The target is the bacterial small ribosomal subunit protein bS20: MAHHKSAIKRIRTSEAARLRNRNNRSRMKTALKKWRDLIEEGKLEEAKLAFPKLMSHIMSLPAKGTLKKQTASRKISRLAVELQKAFASAQSQPTA

The starting design is a minibinder of 91 residues: SREKKERALRIFRRLYREFRKDMGNFSPEEVESLKEAFKVIERLIEDIDDDDDDDDDDDENFKWMLETFVGYFRLFADDEIVDEIARRVLQ

Co-folded model of the target and the binder:
């Protein structure tokens, strides 16, 4: 009957980390979908104002070991270009 | 490298100070969004690993982060104002 306190603690900590990573990934996917939906619906001002919070969600992923080999900076840069292109497309349309 | 990171931070902080001079007519929500974007991008630059494995990638990451903020600010202000400040600070 050799129960080791650190082994029991390690099992609980590992499962808590796994659940947190799953929840964080799901939250990021939801936030990204909502943000892209704003762009597709033409709500560009709302997407613009929501962008910093999206960046914060993405930034939190490397600390949890999810994007260890990819930096959050590259993902954020690509999303920023996505937003800028959406605004540029709206400006070139004669609907002012 | 550590020197490139510190230079990028100095440039980025100067860039933000210059842009703040043109935020007087922005709504409180716009000002808050720009402040939050600055803090997130400043943290990203600070968090870039400055060991010697990927010096070329570090330069691209710093450049992308600076350009990301400039591009974001361009959605709030006239292109001429943004271009003048960016040209002066990023040279």
């Amino acid at each position: 009957m050799a129960h080791h306190k650190s082994a029991i603690k390690r099992i609980r900590t590992s499962e808590a980390a796994r659940l947190r990573n799953r929840n964080n990934r799901s939250r990021m996917k939801t936030a990204l979908k909502k943000w892209r939906d704003l762009i597709e619906e033409g709500k560009l001002e709302e997407a613009k104002l929501a962008f910093p919070k999206l960046m914060s969600h993405i930034m939190s992923l490397p600390a949890k070991g999810t994007l260890k080999k990819q930096t959050a900076s590259r993902k954020i840069s690509r999303l920023a270009v996505e937003l800028q292109k959406a605004f540029a497309s709206a400006q070139s349309q004669p609907t002012a | 490298s550590r020197e490139k990171k510190e230079r990028a931070l100095r440039i980025f902080r100067r860039l933000y100070r210059e842009f703040r001079k043109d935020m007087g007519n922005f709504s409180p929500e716009e000002v808050e969004s720009l402040k939050e974007a600055f803090k997130v991008i400043e943290r990203l630059i600070e968090d870039i690993d400055d060991d010697d494995d990927d010096d070329d990638d570090d330069d691209e990451n710093f450049k992308w982060m600076l350009e990301t903020f400039v591009g974001y600010f361009r959605l709030f202000a006239d292109d001429e104002i943004v271009d003048e400040i960016a040209r002066r600070v990023l040279q």

The site lies on the target's helices, from Glu45 to Met59 and from Lys69 to Phe87. It mixes nonpolar side chains, such as Phe51, Pro52, Met55 and Leu83, with charged and polar ones, such as Lys48, Gln70 and Ser73. The binder faces it with helices 2 and 3. All structures and outcomes here are computed predictions, untested by experiment.

Each mutant is made from the best design so far, called the baseline, and compared with it. Mutations are always in the binder.

The first mutant combines Asp47Tyr in helix 2 with Asp57Tyr and Asn61Tyr in helix 3. Asp47 grazes target Met59, Asn61 grazes target Ser73, and Asp57 has no regular partner. The change is predicted to hurt binding. Each tyrosine finds a target residue, Lys69, Gln70 and Ser73 respectively, but binder Arg43 loses target Met59 and binder Leu44 loses target Ile76. The rings may gain their contacts at the expense of existing packing.

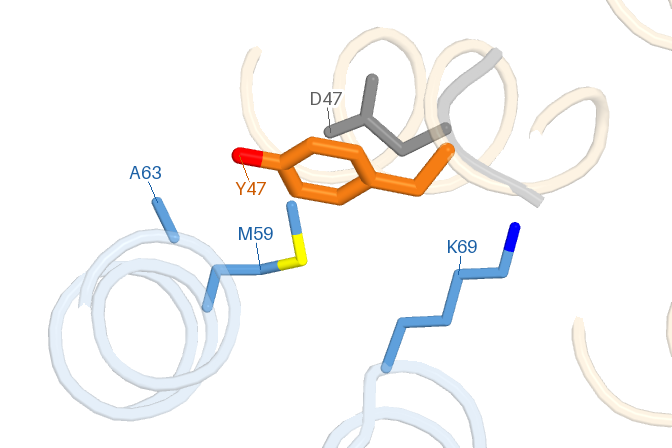
Asp47Tyr beside target Met59, Ala63 and Lys69, with the old side chain gray, the new one orange and target residues blue. In every panel, a dashed line is a polar contact in that particular model; the description keeps to bonds found in a majority of the models.

Next come Ile41Ala in helix 2 and Tyr72Leu and Leu75Thr in helix 3. Ile41 rests on target Met55. Tyr72 hydrogen-bonds to the backbone of target Lys48 and lies against Phe51, Pro52 and Leu83, while Leu75 meets target Lys48, Leu83 and Phe87. These mutations leave a much weaker predicted binder, with no reliable placement on the target. Shrinking all three side chains probably removes too much buried nonpolar surface.

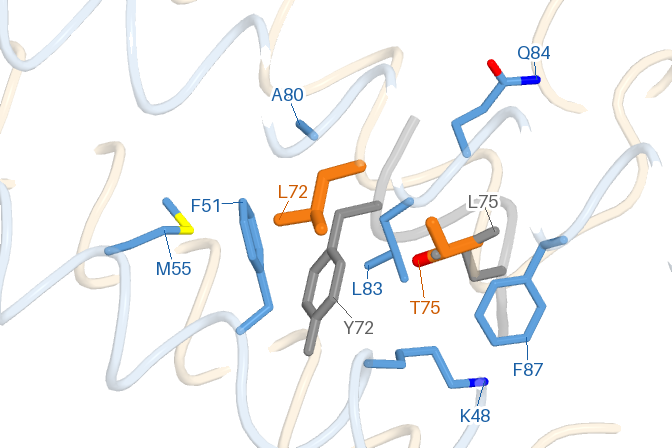
Tyr72Leu and Leu75Thr near target Lys48, Phe51, Leu83 and Phe87.

Consider Asp47Gln, Ile48Leu and Asn61Ser. Asp47 and Asn61 only brush the target, and Ile48, in helix 2, makes no lasting contact. Swapping in these residues is expected to strengthen binding, and this mutant becomes the baseline. Gln47 and Leu48 both settle against target Lys69, while Ser61 lightly touches target Gln70 and Ser73. Binder Met65 gains target Ile76 as binder Leu44 loses it. Better packing along the lysine's long side chain may explain the gain, though no mutation is tested alone.

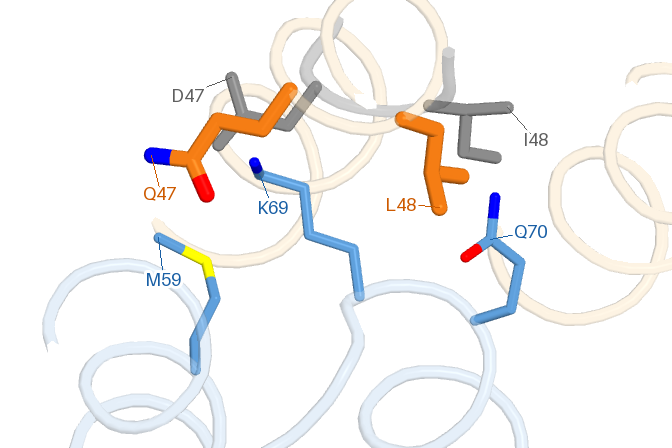
Asp47Gln and Ile48Leu with target Met59, Lys69 and Gln70.

Gln47Ala now comes with two loop mutations, Asp51Glu and Asp53Leu. Gln47 lies against target Lys69, and the aspartates skim target Lys69 and Gln70. The change is predicted to be roughly neutral, so the baseline stays. Ala47 still reaches target Lys69, Glu51 has no stable partner, and Leu53 leans on target Gln70. An added contact from this loop seems to count for little.

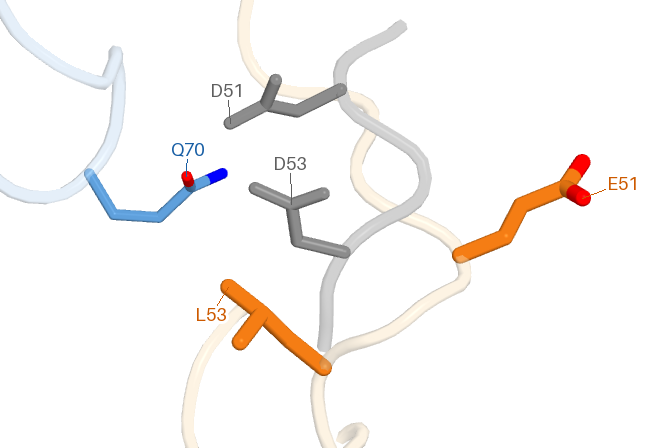
Asp51Glu and Asp53Leu near target Gln70, with the old binder laid onto the new pose.

Gln47Ala and Asp51Glu, both beside target Lys69, return with Glu80Ser, a helix 4 position off the interface. They leave an about equally good binder in the prediction and are not kept. Ala47 again touches the lysine, while Glu51 and Ser80 hold no contact. The full glutamine side chain at 47 thus appears dispensable.

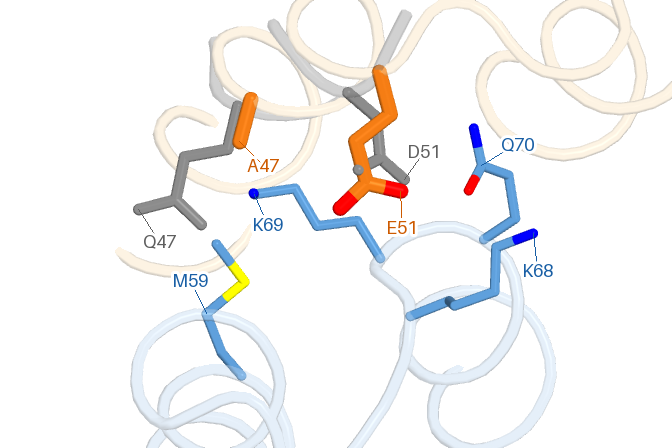
Gln47Ala and Asp51Glu with target Met59, Lys68, Lys69 and Gln70.

Take Glu6Arg in helix 1, Glu30Asp in helix 2 and Asp54Ser in the loop. Only Glu30 engages the target, forming a salt bridge with its Lys48 while close to its like-charged Glu45. Swapping these in leaves predicted binding about the same, and the baseline stands. The shorter Asp30 loses the bridge, and binder Ser33 lets go of target Leu49, so neither interaction looks essential.

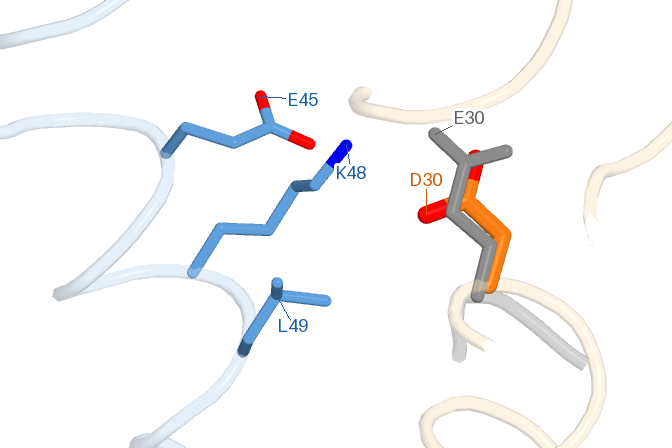
Glu30Asp beside target Glu45, Lys48 and Leu49.

Glu36Asp, Leu44Tyr and Met65Lys alter both contact helices. Glu36 rests on target Pro52, Leu44 on target Met59 and Ser73, and Met65 on target Ser73 and Ile76. The change hurts predicted binding badly. Asp36 keeps its contact and Tyr44 reaches target Met59 and Lys69, but Lys65 loses target Ile76, and binder Ile41 parts from target Met55. A charge in place of a packed methionine is a plausible cause, although the tyrosine may contribute.

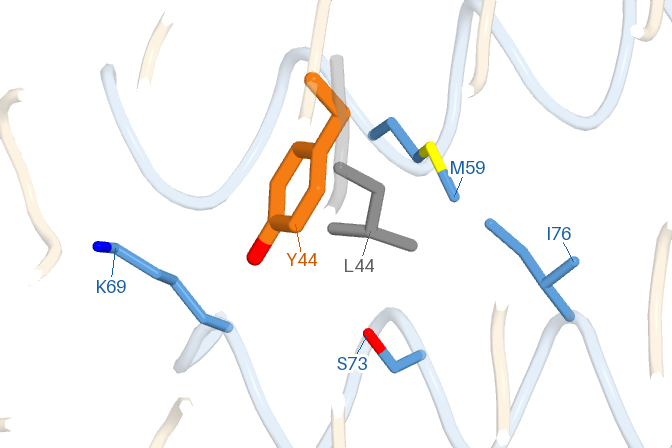
Leu44Tyr among target Met59, Lys69, Ser73 and Ile76.

Another mutant carries Ala37Gly, Leu75Gly and Phe76Glu. Ala37 sits on target Pro52, Leu75 spans target Lys48, Leu83, Gln84 and Phe87, and Phe76 lies along that same lysine. The mutations leave a far weaker computed binder, whose position on the target is uncertain. Glycine removes side-chain packing and tends to destabilize helices, and glutamate is probably a poor substitute for the ring.

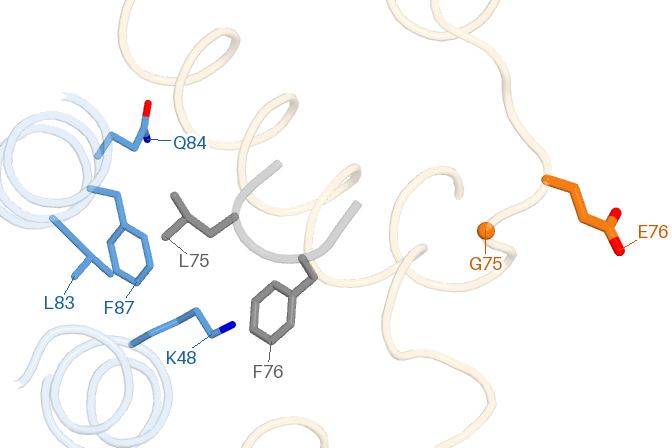
Leu75Gly and Phe76Glu laid onto the earlier design's pose, near target Lys48, Leu83, Gln84 and Phe87.

Now take Asp51Ala with Trp64Asp and Thr68Ala in helix 3. Asp51 brushes target Lys69, Trp64 covers target Ser73, Arg74 and Ser77, and Thr68 meets target Ala80. Swapping these in is expected to weaken binding. Asp64 scarcely reaches target Ser77, and although Ala68 finds target Ser77 and Gln84, binder Ile41 and Met65 lose their packing. The new contacts apparently fail to make up for the lost nonpolar ones.

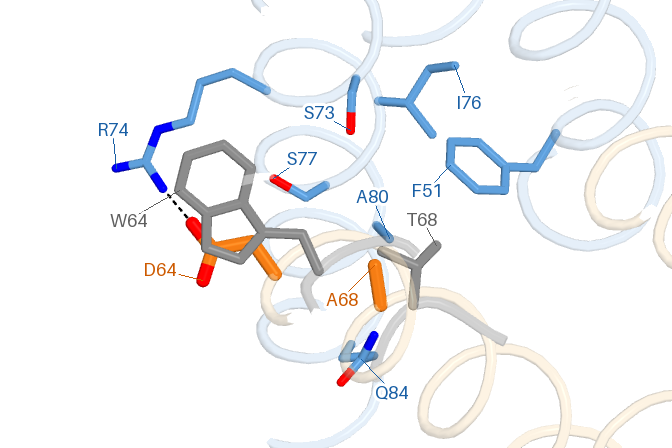
Thr68Ala and Trp64Asp with target Ser73, Arg74, Ser77, Ala80 and Gln84.

In Leu48Glu, Asp51Lys and Phe76Glu, every mutation alters charge. Leu48 presses against target Lys69, Asp51 grazes it, and Phe76 rests on target Lys48. The change is predicted to hurt binding severely, and no dependable bound arrangement emerges. Both glutamates replace residues next to target lysines, which suggests that opposite charge cannot simply stand in for packing. Lys51 may also repel target Lys69.

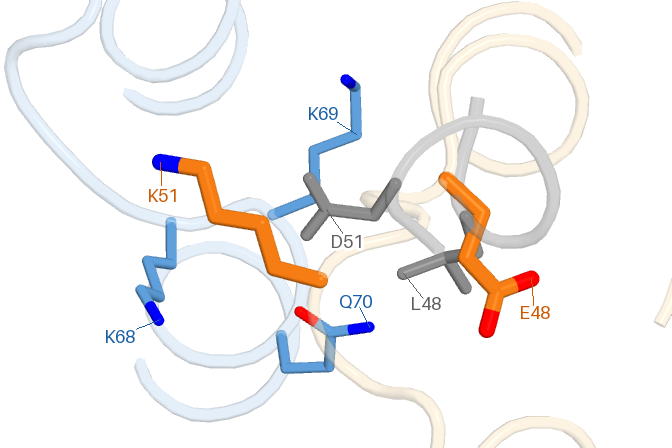
Leu48Glu and Asp51Lys laid onto the earlier design's pose, beside target Lys68, Lys69 and Gln70.

Leu44Met, Leu48Ala and Met65Phe exchange nonpolar residues for others. Leu44 touches target Met59 and Ser73, Leu48 target Lys69, and Met65 target Ser73 and Ile76. The mutations leave a weaker predicted binder. Met44 picks up target Ile76 as Phe65 drops it, Ala48 falls out of contact, and binder Ile41 loses target Met55. Shape seems to matter here as well as hydrophobicity.

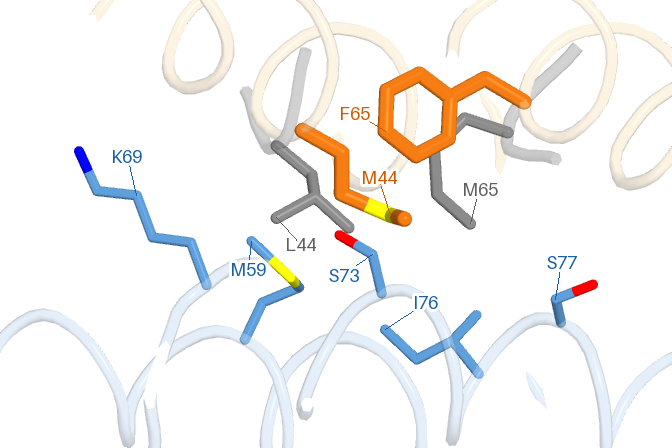
Leu44Met and Met65Phe among target Met59, Lys69, Ser73 and Ile76.

Turn to Glu30Phe, Gln47His and Asp51Ser. Glu30 pairs with target Lys48, while Gln47 and, loosely, Asp51 meet target Lys69. Swapping these in leaves a much weaker binder by prediction. Phe30 only skims target Leu49, His47 makes a backbone hydrogen bond with target Lys69, and binder Ser33 loses its contacts. The Glu30Asp mutant tolerates losing both the salt bridge and the Ser33 contacts, so these losses do not explain so large a drop.

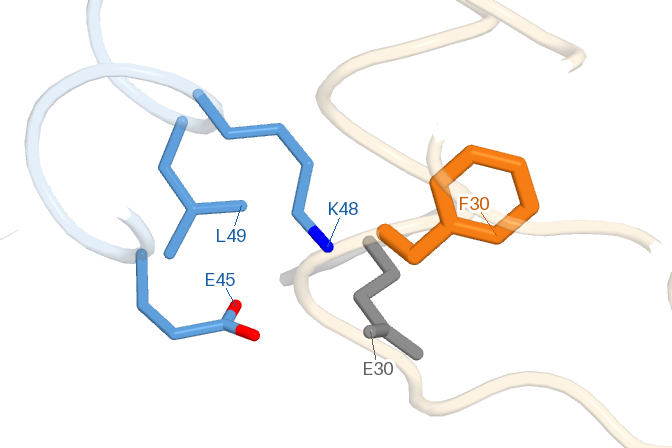
Glu30Phe beside target Glu45, Lys48 and Leu49.

Glu30His, Ala37Ile and Tyr72Gln surround one part of the site. Glu30 bridges to target Lys48, Ala37 touches target Pro52, and Tyr72 contacts both, along with target Phe51 and Leu83. The change greatly hurts modelled binding, and the binder cannot be placed with confidence. Losing the ring is a likely cause, as in the Tyr72Leu mutant, but isoleucine may also crowd the proline.

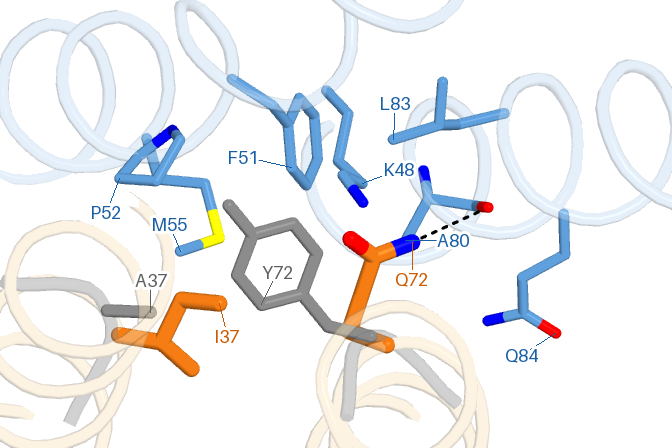
Tyr72Gln and Ala37Ile near target Lys48, Phe51, Pro52 and Leu83.

Next are Glu29Lys, Leu44Phe and Asp51Glu. In helix 2, Glu29 lies on target Leu49 and Leu44 on target Met59 and Ser73, while Asp51 brushes target Lys69. The mutations leave a stronger predicted binder, which becomes the baseline. Lys29 and Glu51 keep the old contacts, and Phe44 keeps leucine's while adding target Lys69. Binder Gln47 and Asp57 gain hydrogen bonds to target Lys69 and Gln70, and binder Met65 reaches target Met59. The ring may fill this space better, though its effect is not isolated.

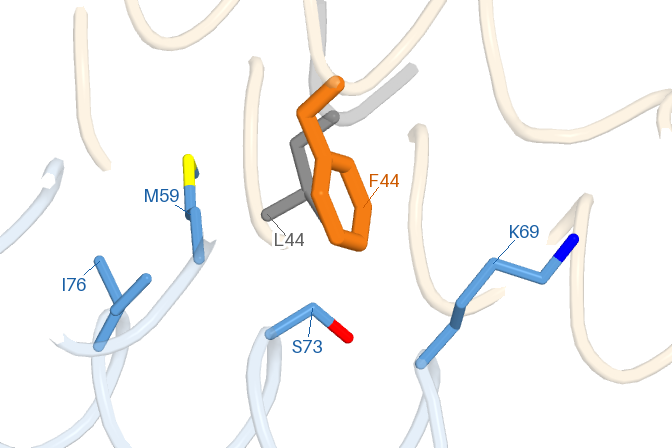
Leu44Phe among target Met59, Lys69, Ser73 and Ile76.

On this baseline come Phe26Lys, Ser33Ala and Trp64Leu. Phe26 is a loop residue off the interface, Ser33 hydrogen-bonds to the backbone of target Leu49, and Trp64 covers target Gln70, Ser73, Arg74 and Ser77. Swapping these in is expected to leave binding about as good, and they are not kept. Ala33 retains packing without the hydrogen bond, and Leu64 holds all but target Gln70. Binder Glu60 gains a salt bridge to target Arg74 as binder Glu36 loses one to target Lys53. Leucine seems to preserve packing at 64 that aspartate does not.

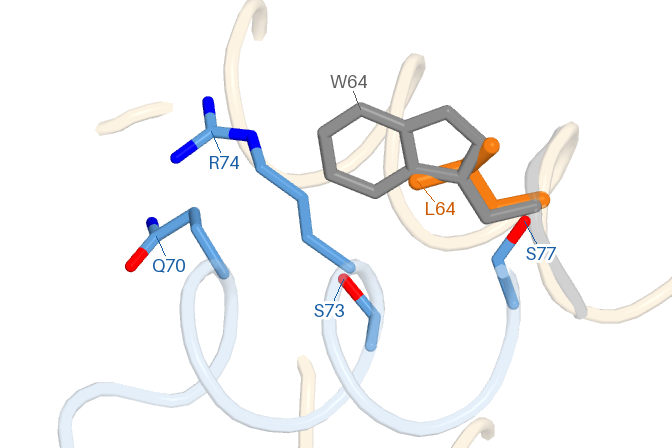
Trp64Leu with target Gln70, Ser73, Arg74 and Ser77.

Consider Phe44Trp, Leu75Met and Phe76Tyr. Phe44 sits among target Met59, Lys69 and Ser73, Leu75 spans target Lys48, Leu83, Gln84 and Phe87, and Phe76 touches target Lys48. The change is predicted to hurt binding greatly. All three keep their partners, and Trp44 adds target Pro62 and a hydrogen bond to target Ser73, but binder Asp57 and Glu60 lose their hydrogen bonds to target Gln70. The larger ring may shift that region, though the contacts explain the size of the loss poorly.

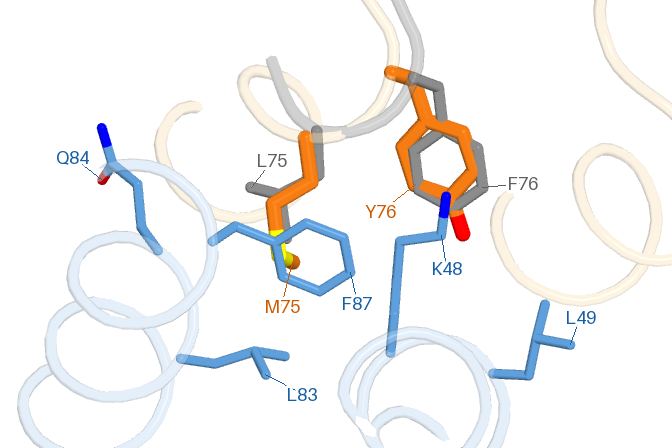
Leu75Met and Phe76Tyr near target Lys48, Leu83, Gln84 and Phe87.

Phe44Arg, Thr68Glu and Tyr72Glu each introduce a charge. Phe44 rests on target Met59, Lys69 and Ser73, Thr68 on target Ala80, and Tyr72 on the patch around target Phe51. The mutations leave a far weaker predicted binder with no trustworthy pose. The probable reason is the cost of stripping water from charged groups to set them against largely nonpolar surface.

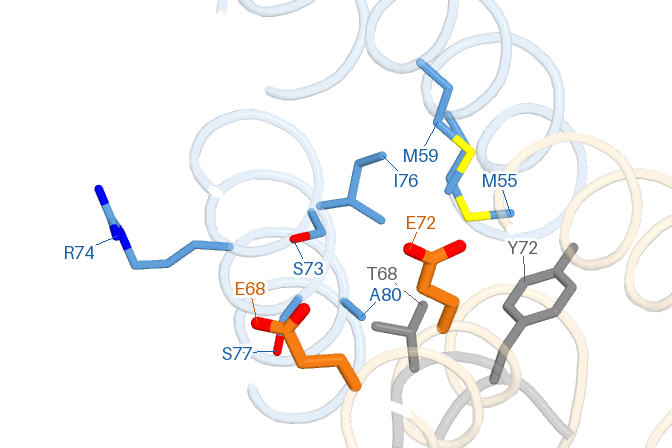
Tyr72Glu and Thr68Glu laid onto the earlier design's pose, with target Met55, Ile76, Ser77 and Ala80.

The best design overall carries Glu29Lys, Leu44Phe, Asp47Gln, Ile48Leu, Asp51Glu and Asn61Ser. It is predicted to bind far better than the starting design, through a confidently modelled interface.

Its sequence is: SREKKERALRIFRRLYREFRKDMGNFSPKEVESLKEAFKVIERFIEQLDDEDDDDDDDDESFKWMLETFVGYFRLFADDEIVDEIARRVLQ

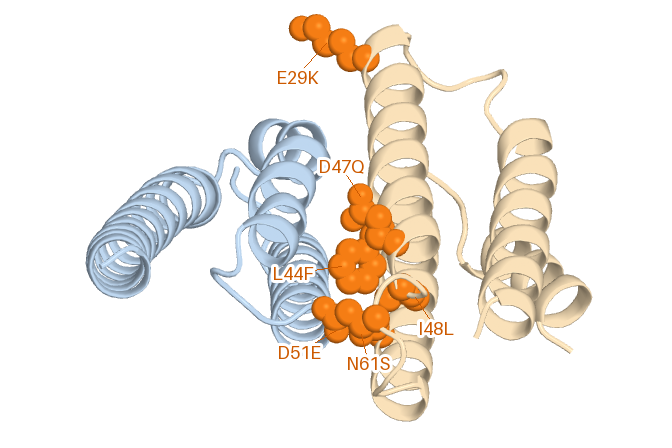
The whole final complex, with the target pale blue, the binder pale orange and side chains that differ from the start as orange spheres.

For this target, the predictions favor closely fitted, largely nonpolar packing from two helices. On binder helix 3, they favor Tyr72 against target Phe51, Pro52 and Leu83, with its hydrogen bond to the backbone of target Lys48, and binder Leu75 and Phe76 along that lysine. They also favor methionine at 65, threonine at 68, and tryptophan or leucine at 64. On helix 2, they favor small Ala37 against target Pro52, Ile41 against target Met55, and Phe44 between target Met59 and Lys69, with glutamine or alanine at 47 and leucine at 48. Polar binder residues at 57, 60 and 61 add hydrogen bonds to target Gln70 and Ser73.

Because the mutations come in groups, these preferences are inferences. Binder positions 33, 51 and 53 appear tolerant, and 30 accepts either acidic residue. The predictions argue against shrinking the side chains at 72 and 75, putting charges into the packed face even beside a target lysine, and adding bulk merely to make more contacts.